Scientist: The target is a DUF1292 domain-containing protein from a Halanaerobiaceae bacterium. The site spans several strands, a helix and nearby loops, mixing hydrophobic and acidic side chains.

The target sequence is: MANEGTFWIDEEEGLLIIRDMDGVEDQFVIEDELFIDDNRYLILIPEESIDDAEAEAFVLKIINDQDEEVLTVIDDEEEFQMVKENYESLP

The starting nanobody is: QVQLVESGGGLVQAGGSLRLSCAASGSGLIMDLMGWYRQAPGKQREVVATSTSSLTTNYADSVKGRFTISRDNDKNTVDLQMNNLKPEDTADYYCRANLWPTRSTFSIYWGQGTQVTVSS

Backbone model:
């Protein structure tokens, strides 16, 4: 179980939890979830800032790496523009 | 730091019109998305209309044909022209803006809200 960090989703609370190597947990509200071309993306807002007039949101991609789900950033410009456009166009 | 300042709400009779305005100040950057959301008592906040910096617009089905969003990138403003208002349009209306400095993060800004009340 120990690694560079782990995550899991609390479906009941709508949260994503990340636990670092020191056991410190950070909680994120899953503000939105996108499925684009069989890829899954999460829009995350730190739980402590969800009601603020200004919040920083994070975009992460869930991928399967050797039968394990991992979180990664979007590092392809075309993929990023597609995700951004999809997110900003949805009602 | 970015601040959104809303104006234009008020009380209006059904069938009437109002124009909401929102100005973003504080950064000098053109927002990637600006738009209007609303929240009626006891309901979740919902999107009304949005406009991208390239002026692509989206509307909730319930307001199509009655509301028009317009955006001025030079002034960093977004307006919502609301025509043929109905009692069900009664809500607090919130300006929202997004700014994407990177591919991994973006900032979400909300205004303070302006009340629209439509009487029958």
């Amino acid at each position: 179980m120990a690694n560079e960090g782990t995550f899991w989703i609390d479906e009941e609370e709508g949260l994503l939890i990340i636990r670092d190597m020191d056991g410190v947990e950070d909680q994120f509200v899953i503000e939105d979830e996108l499925f684009i071309d069989d890829n899954r993306y999460l829009i995350l807002i730190p739980e402590e800032s969800i009601d603020d007039a200004e919040a920083e949101a994070f975009v992460l991609k869930i991928i399967n790496d050797q039968d394990e789900e991992v979180l990664t950033v979007i590092d392809d410009e075309e993929e990023f523009q597609m995700v951004k456009e999809n997110y900003e166009s949805l009602p | 730091q970015v601040q959104l300042v809303e104006s234009g709400g008020g009380l209006v009779q059904a069938g009437g019109s109002l124009r909401l305005s929102c100005a973003a100040s504080g950064s000098g950057l053109i927002m990637d998305l600006m738009g209007w959301y609303r929240q009626a008592p006891g309901k979740q906040r919902e999107v009304v209309a949005t406009s991208t910096s390239s002026l692509t617009t989206n509307y909730a089905d319930s307001v199509k044909g009655r509301f028009t969003i317009s955006r001025d990138n030079d002034k960093n403003t977004v307006d919502l022209q609301m025509n043929n208002l109905k009692p069900e349009d009664t809500a607090d209306y919130y300006c929202r803006a997004n700014l994407w400095p990177t591919r991994s993060t973006f900032s979400i800004y909300w205004g303070q809200g302006t009340q629209v009340t439509v009487s029958s």

Numbering is sequential along each chain, without an antibody scheme. How do they meet?

Colleague: All structures and outcomes here are computed predictions, untested by experiment. The binder's CDR3 loop pairs its backbone with a target strand, while binder Trp100 and Phe106 lie against both strand and helix residues.

Scientist: Binder Asn98 grazes target Tyr87 and Glu88, and binder Thr105 rests on target Glu56 and Phe58. Does Asn98Asp/Thr105Ser raise, lower or preserve binding?

Colleague: It raises predicted binding, and both changes carry forward. Ser105 keeps its neighbours and adds a hydrogen bond to target Glu56, while Asp98 only brushes Tyr87. That bond may help, though binder Trp100 loses one to target Glu88, and neither change can be credited alone.

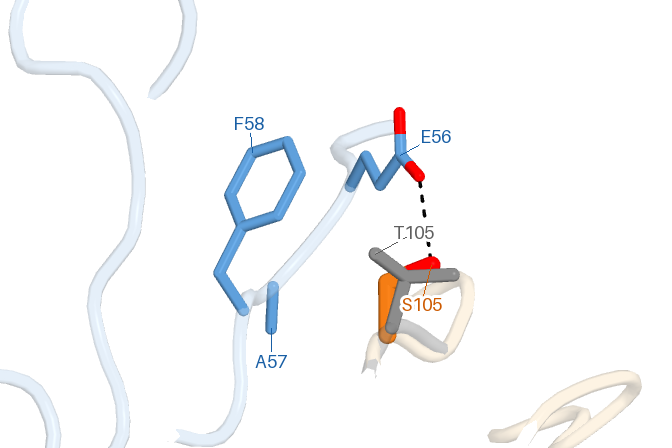
Thr105Ser, with the old side chain gray, the new one orange, and target Glu56, Ala57 and Phe58 blue. The close-ups each come from a single predicted structure, whose polar contacts are dashed; the text counts only contacts that most of the models share.

Scientist: Binder Ile108 touches target Ala57 and pairs its backbone with Ala55. Does Ile108Phe make the binder stickier?

Colleague: No, it is predicted to be far less sticky than the running best. The ring keeps the pairing and meets target Ile45, Ala55, Glu56 and Ala57. Those broader contacts don't explain the loss, though the shape may fit poorly.

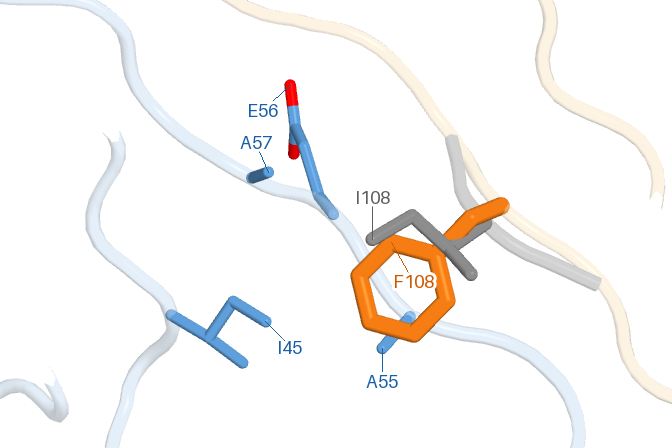
Ile108Phe beside target Ile45, Ala55, Glu56 and Ala57.

Scientist: Binder Arg103 lies against target Asp75 and Phe80 and forms a salt bridge with Glu77. What does Arg103Trp do?

Colleague: Nothing notable; predicted binding holds steady, so arginine stays. Tryptophan covers the same target residues plus Asp76, suggesting that surface contact can replace the charge pair.

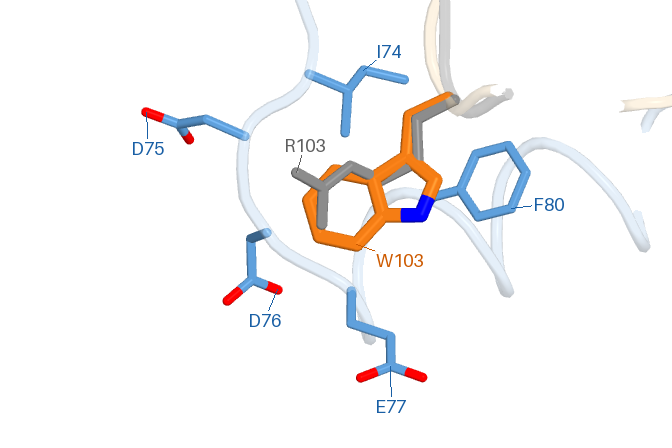
Arg103Trp beside target Asp75, Asp76, Glu77 and Phe80.

Scientist: Binder Thr102 just reaches target Phe80. Does Thr102Trp make a weaker binder?

Colleague: Yes, much weaker in the prediction. Tryptophan finds no stable partner. Its bulk might disturb the loop, but the contacts leave the cause unclear.

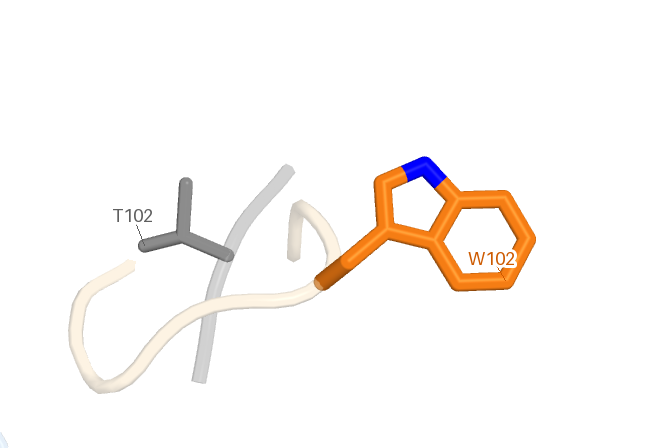
Thr102Trp, with no target residue close enough to draw.

Scientist: Consider Thr102Asn/Arg103Phe, replacing that threonine near target Phe80 and the arginine paired with Glu77. Does binding rise, fall or hold?

Colleague: It is predicted to hold, and neither change is kept. Asn102 still skims target Phe80, while Phe103 meets target Ile74, Asp75, Glu77 and Phe80. Again the salt bridge looks replaceable.

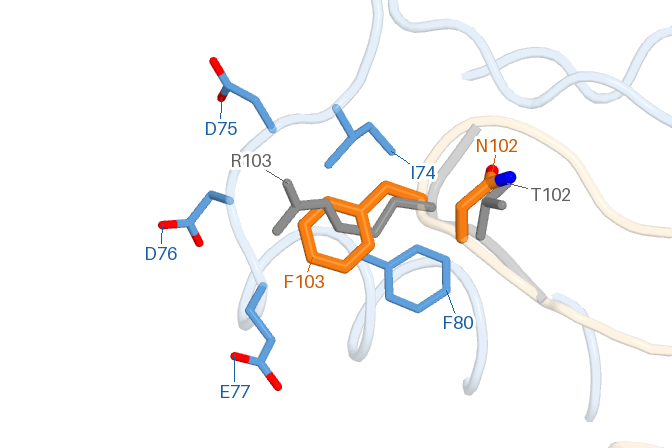
Thr102Asn/Arg103Phe with target Ile74, Asp75, Glu77 and Phe80.

Scientist: Binder Ser107 lightly contacts target Glu54 and Ala55. Does Ser107Leu make the binder stickier?

Colleague: Yes, stickier as modelled, and it joins the running best. Leucine settles against target Glu56. Glutamate has a hydrocarbon stretch below its charged tip, which may offer leucine a useful surface.

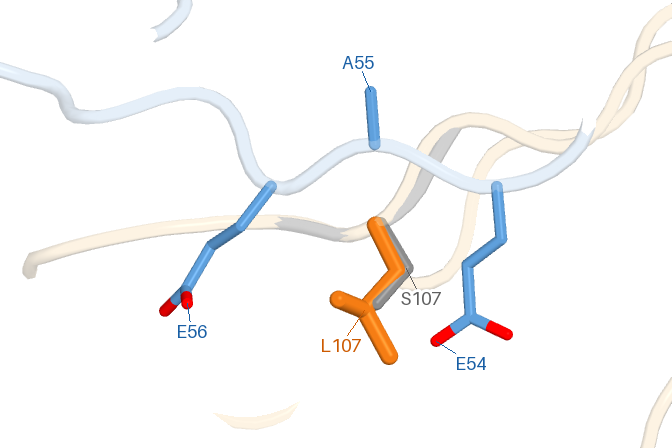
Ser107Leu beside target Glu54, Ala55 and Glu56.

Scientist: Binder Thr50, in CDR2, grazes target Glu88, and binder Ile108 sits against target Ala57. What does Thr50Glu/Ile108Thr do?

Colleague: It greatly weakens predicted binding. No reliable bound arrangement emerges, so there are no new contacts to read. An acid near target Glu88 or a smaller, polar residue at 108 could be responsible.

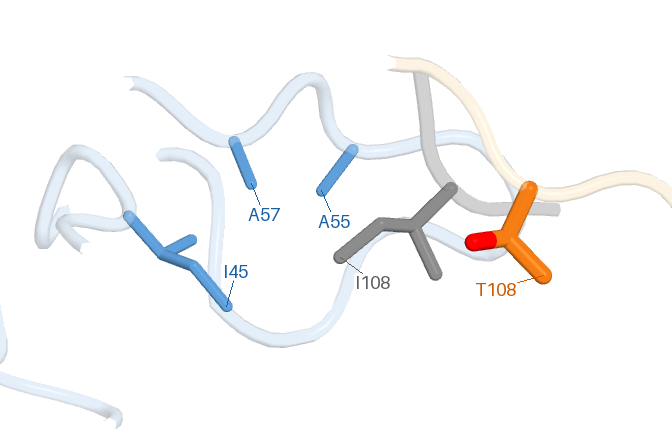
Ile108Thr with target Ile45, Ala55 and Ala57.

Scientist: Does Ile108Val, trimming the side chain that meets target Ala57, make a weaker binder?

Colleague: Yes, predicted binding is weaker. Valine keeps the backbone bond to target Ala55 but loses the Ala57 contact, so isoleucine's extra carbon probably supplies useful reach.

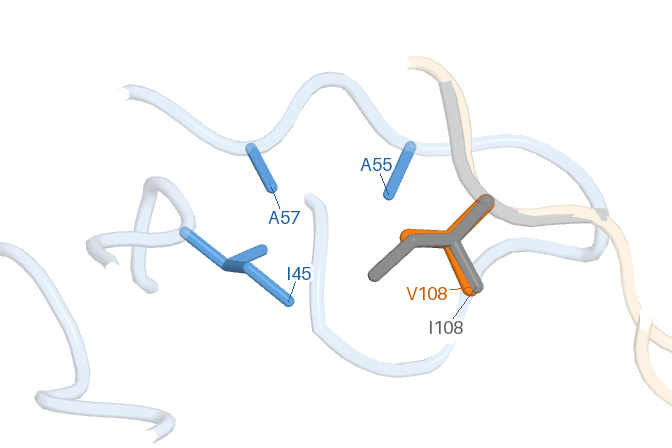
Ile108Val with target Ile45, Ala55 and Ala57.

Scientist: Consider Thr102Asn alone, where the binder brushes target Phe80. Does it raise, lower or preserve binding?

Colleague: It preserves computed binding, and threonine stays. Asparagine makes the same faint contact, suggesting that a modest polar residue is tolerated where tryptophan is not.

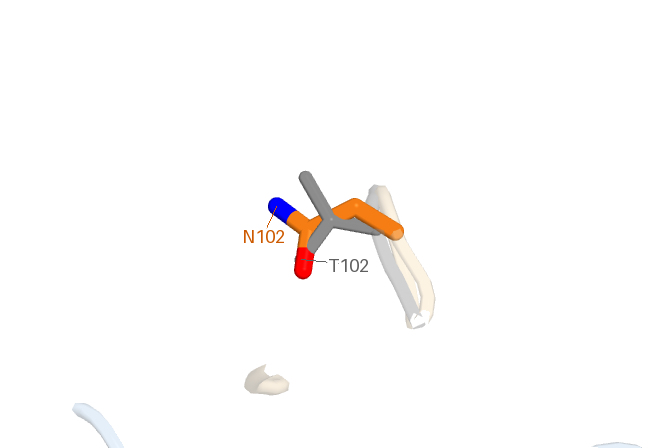
Thr102Asn, with no target residue near enough to show.

Scientist: Binder Ser105 hydrogen-bonds to target Glu56, and binder Ile108 contacts target Ala57. Does Ser105Thr/Ile108Met make the binder stickier?

Colleague: No, less sticky by prediction. Thr105 lacks that hydrogen bond, and Met108 trades target Ala57 for Ile45. Either could matter, and this round cannot separate them.

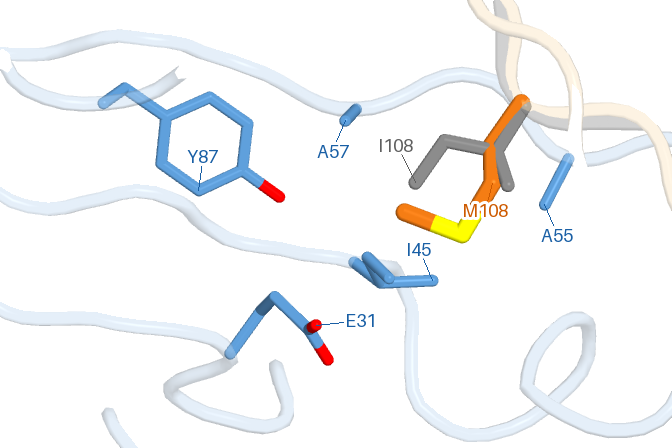
Ile108Met with target Glu31, Ile45, Ala55, Ala57 and Tyr87.

Scientist: Binder Arg96 forms a salt bridge with target Glu31 and a hydrogen bond with Tyr87. What does Arg96Lys/Ser105Tyr do, also replacing the serine bonded to target Glu56?

Colleague: It weakens modelled binding. Lysine keeps the Tyr87 bond but loses the bridge, while tyrosine lies on target Glu56 and Phe58 without serine's hydrogen bond. Keeping a charge or hydroxyl may not suffice when its position shifts.

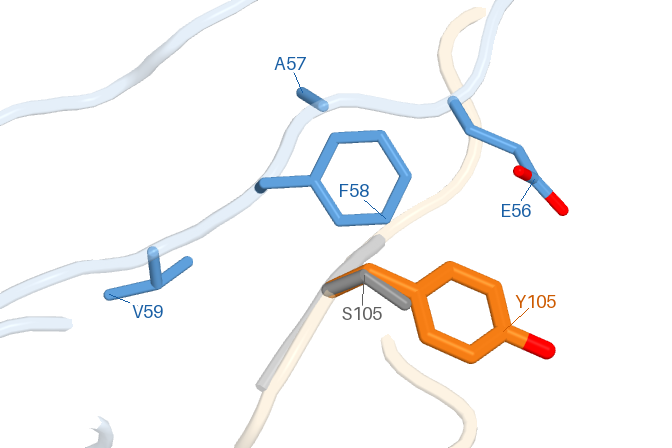
Ser105Tyr beside target Glu56, Ala57, Phe58 and Val59.

Scientist: Binder Arg103 contacts target Glu77 and Phe80, and binder Leu107 rests on target Glu56. Does Arg103Pro/Leu107Arg make a weaker binder?

Colleague: Yes, it is predicted weaker. Proline keeps only Phe80, while Arg107 retains Glu56 and gains a salt bridge with target Glu54. One charge pair replaces another, and the contacts don't reveal which change is costly.

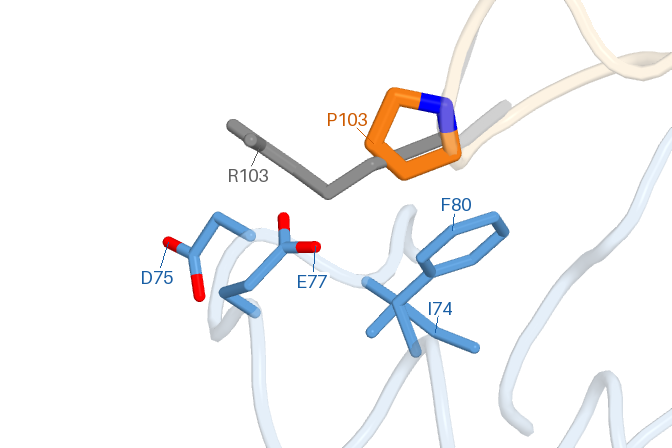
Arg103Pro with target Ile74, Asp75, Glu77 and Phe80.

Scientist: Consider Thr50Asn, where the binder skims target Glu88. Does binding rise, fall or hold?

Colleague: It holds in the prediction, so the change is not kept. Asparagine hydrogen-bonds to the backbone of Glu88, and binder Val47 shifts from target Pro91 to Leu90. The new bond may merely repay the cost of displacing water.

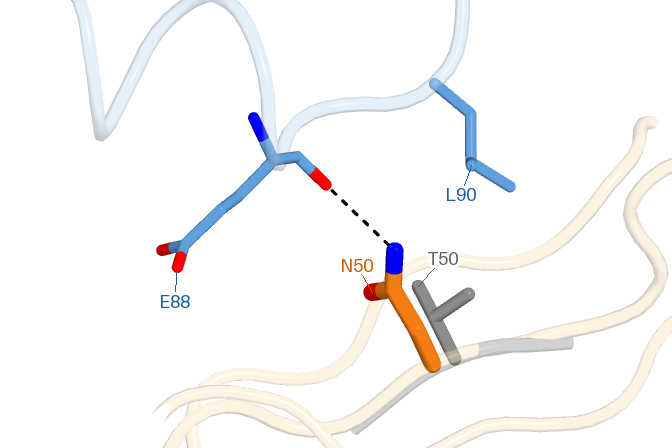
Thr50Asn with target Glu88 and Leu90.

Scientist: Binder Trp100 lies against target Val59, Phe80, Lys84 and Tyr87, and binder Ile108 against target Ala57. Does Trp100Leu/Ile108Tyr make the binder stickier?

Colleague: No, far less sticky as computed, with no dependable placement on the target. Leucine may cover too little of tryptophan's broad surface, but tyrosine could be enough to hurt, as phenylalanine is at 108.

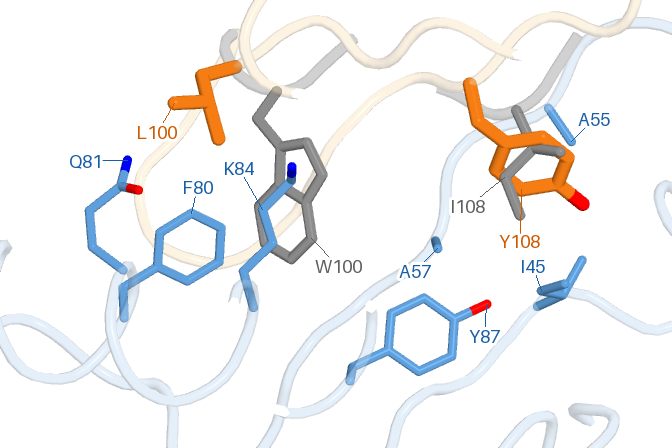
Trp100Leu/Ile108Tyr with target Ile45, Ala57, Phe80, Lys84 and Tyr87.

Scientist: Binder Arg96 engages target Glu31 and Tyr87, and binder Ser104 pairs its backbone with target Val59. What does Arg96Thr/Ser104Val do?

Colleague: It weakens predicted binding. Thr96 loses both partners, while Val104 keeps the pairing and adds target Val73. Binder Asp98 also comes close to target Glu88. The lost arginine contacts and that repulsion are plausible causes, though valine may contribute.

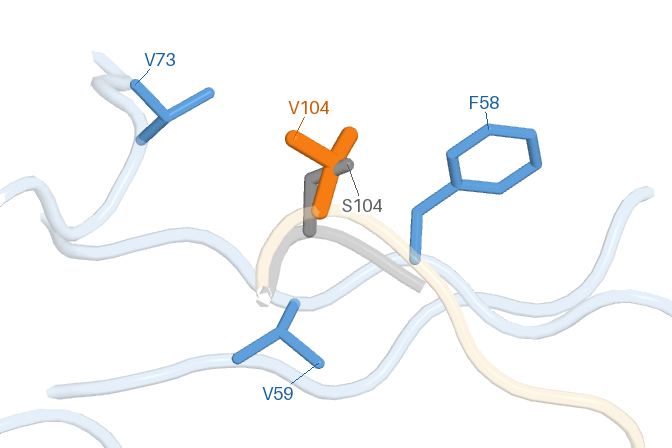
Ser104Val beside target Phe58, Val59 and Val73.

Scientist: Binder Pro101 has no lasting target contact, and binder Arg103 meets target Glu77 and Phe80. Does Pro101Leu/Arg103Pro make a weaker binder?

Colleague: No, a stronger one by prediction, and it becomes the running best. Leu101 only grazes target Glu56, while Pro103 rests on hydrophobic target Ile74 and Phe80. Binder Trp100 regains its bond to target Glu88, and binder Ser104 adds contact with target Val73 and another bond to Val59's backbone. Proline restricts backbone shape, so relocating it may seat the loop better, but the credit belongs to the pair.

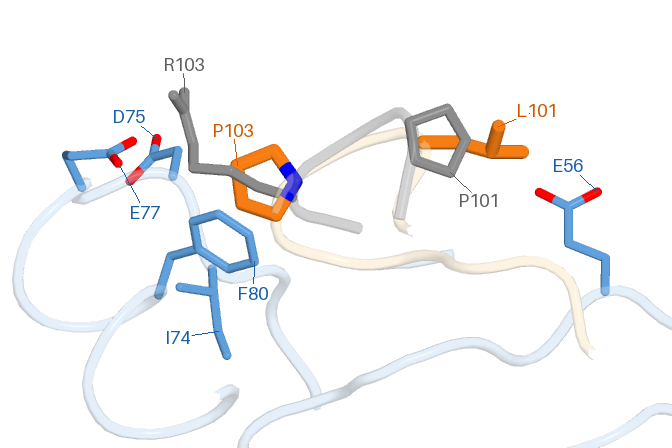
Pro101Leu/Arg103Pro with target Glu56, Ile74, Glu77 and Phe80.

Scientist: Binder Tyr59, in CDR2, brushes target Pro91. Does Tyr59Gln raise, lower or preserve binding?

Colleague: It preserves predicted binding, and tyrosine stays. Glutamine makes equally slight contact, so the ring probably contributes little here.

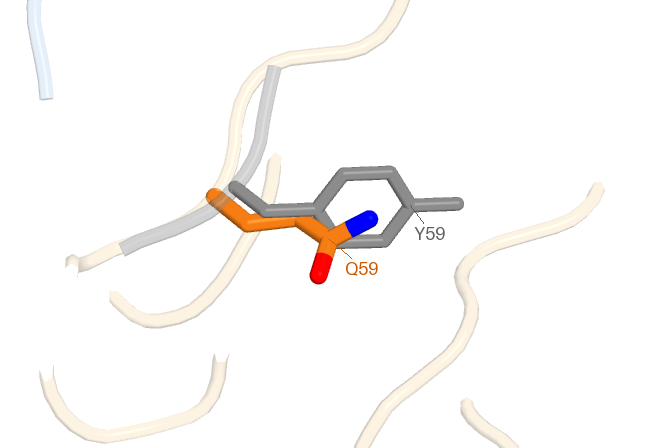
Tyr59Gln, with no target residue close enough to draw.

Scientist: Binder Asp32, in CDR1, forms a salt bridge with target Lys84. Does Asp32Phe make the binder stickier?

Colleague: No, it is predicted to be much less sticky. Phenylalanine contacts target Tyr87 and Glu88 instead, and CDR3 loses its hold on target Val73 and Ile74. The charge pair may help position the whole binder.

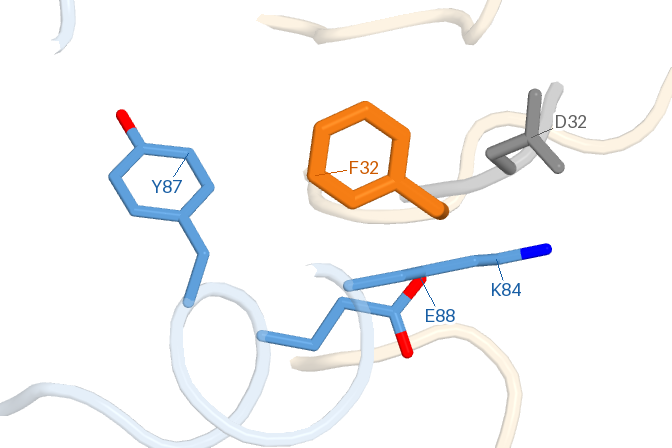
Asp32Phe with target Lys84, Tyr87 and Glu88.

Scientist: Binder Tyr109 lies against target Glu54. What does Tyr109Gln do?

Colleague: Nothing notable; modelled binding holds steady, and the change is not kept. Glutamine retains that contact and hydrogen-bonds to the backbone of target Ala53, perhaps offsetting the lost ring.

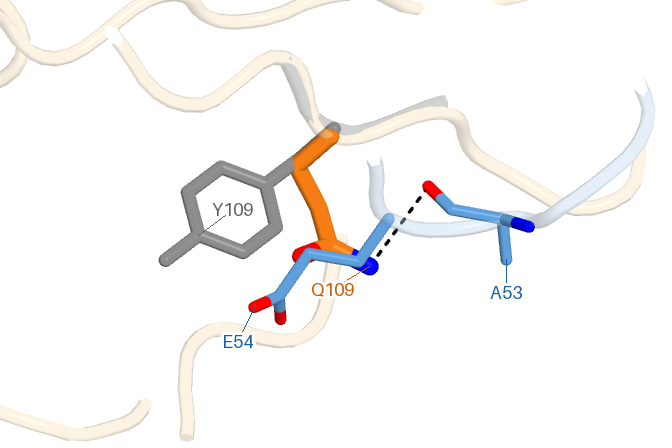
Tyr109Gln beside target Ala53 and Glu54.

Scientist: Which design is best overall?

Colleague: The one carrying Asn98Asp/Pro101Leu/Arg103Pro/Thr105Ser/Ser107Leu. It is predicted to bind far better than the start, with a confidently modelled interface.

Its sequence is: QVQLVESGGGLVQAGGSLRLSCAASGSGLIMDLMGWYRQAPGKQREVVATSTSSLTTNYADSVKGRFTISRDNDKNTVDLQMNNLKPEDTADYYCRADLWLTPSSFLIYWGQGTQVTVSS

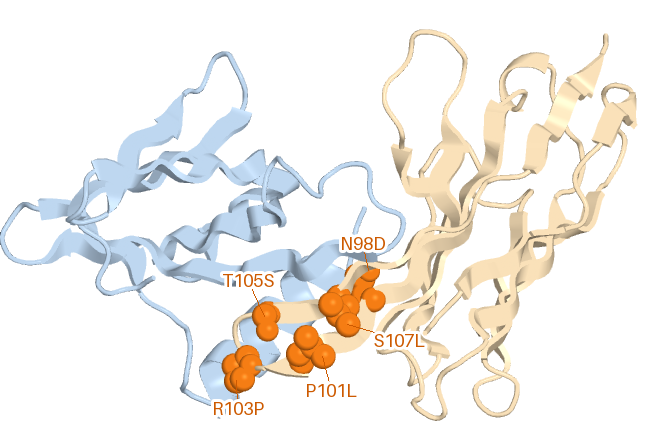
The final complex, with the target pale blue, the binder pale orange and the changed side chains as orange spheres.

Scientist: So what does this target want from a binder?

Colleague: The predictions favor backbone pairing from binder Ser104, Phe106, Ile108 and Trp110 to target Val59, Ala57, Ala55 and Ala53. Binder Trp100 and Phe106 cover hydrophobic surface, though neither is varied alone. Charge appears useful at specific places: an acid at binder 32 facing target Lys84, and probably arginine at 96 reaching target Glu31 and Tyr87.

Within CDR3 they favor isoleucine at 108, leucine at 107, serine at 105 alongside Asp98, and Leu101 together with Pro103. Binder positions 50, 59 and 109 tolerate the neutral polar replacements tried, and 103 accepts aromatics.

They disfavor shrinking or enlarging Ile108, tryptophan at 102, and trading Asp32 for a hydrophobic ring. Extra contacts alone do not reliably improve predicted binding, so side-chain fit and loop shape seem to matter more.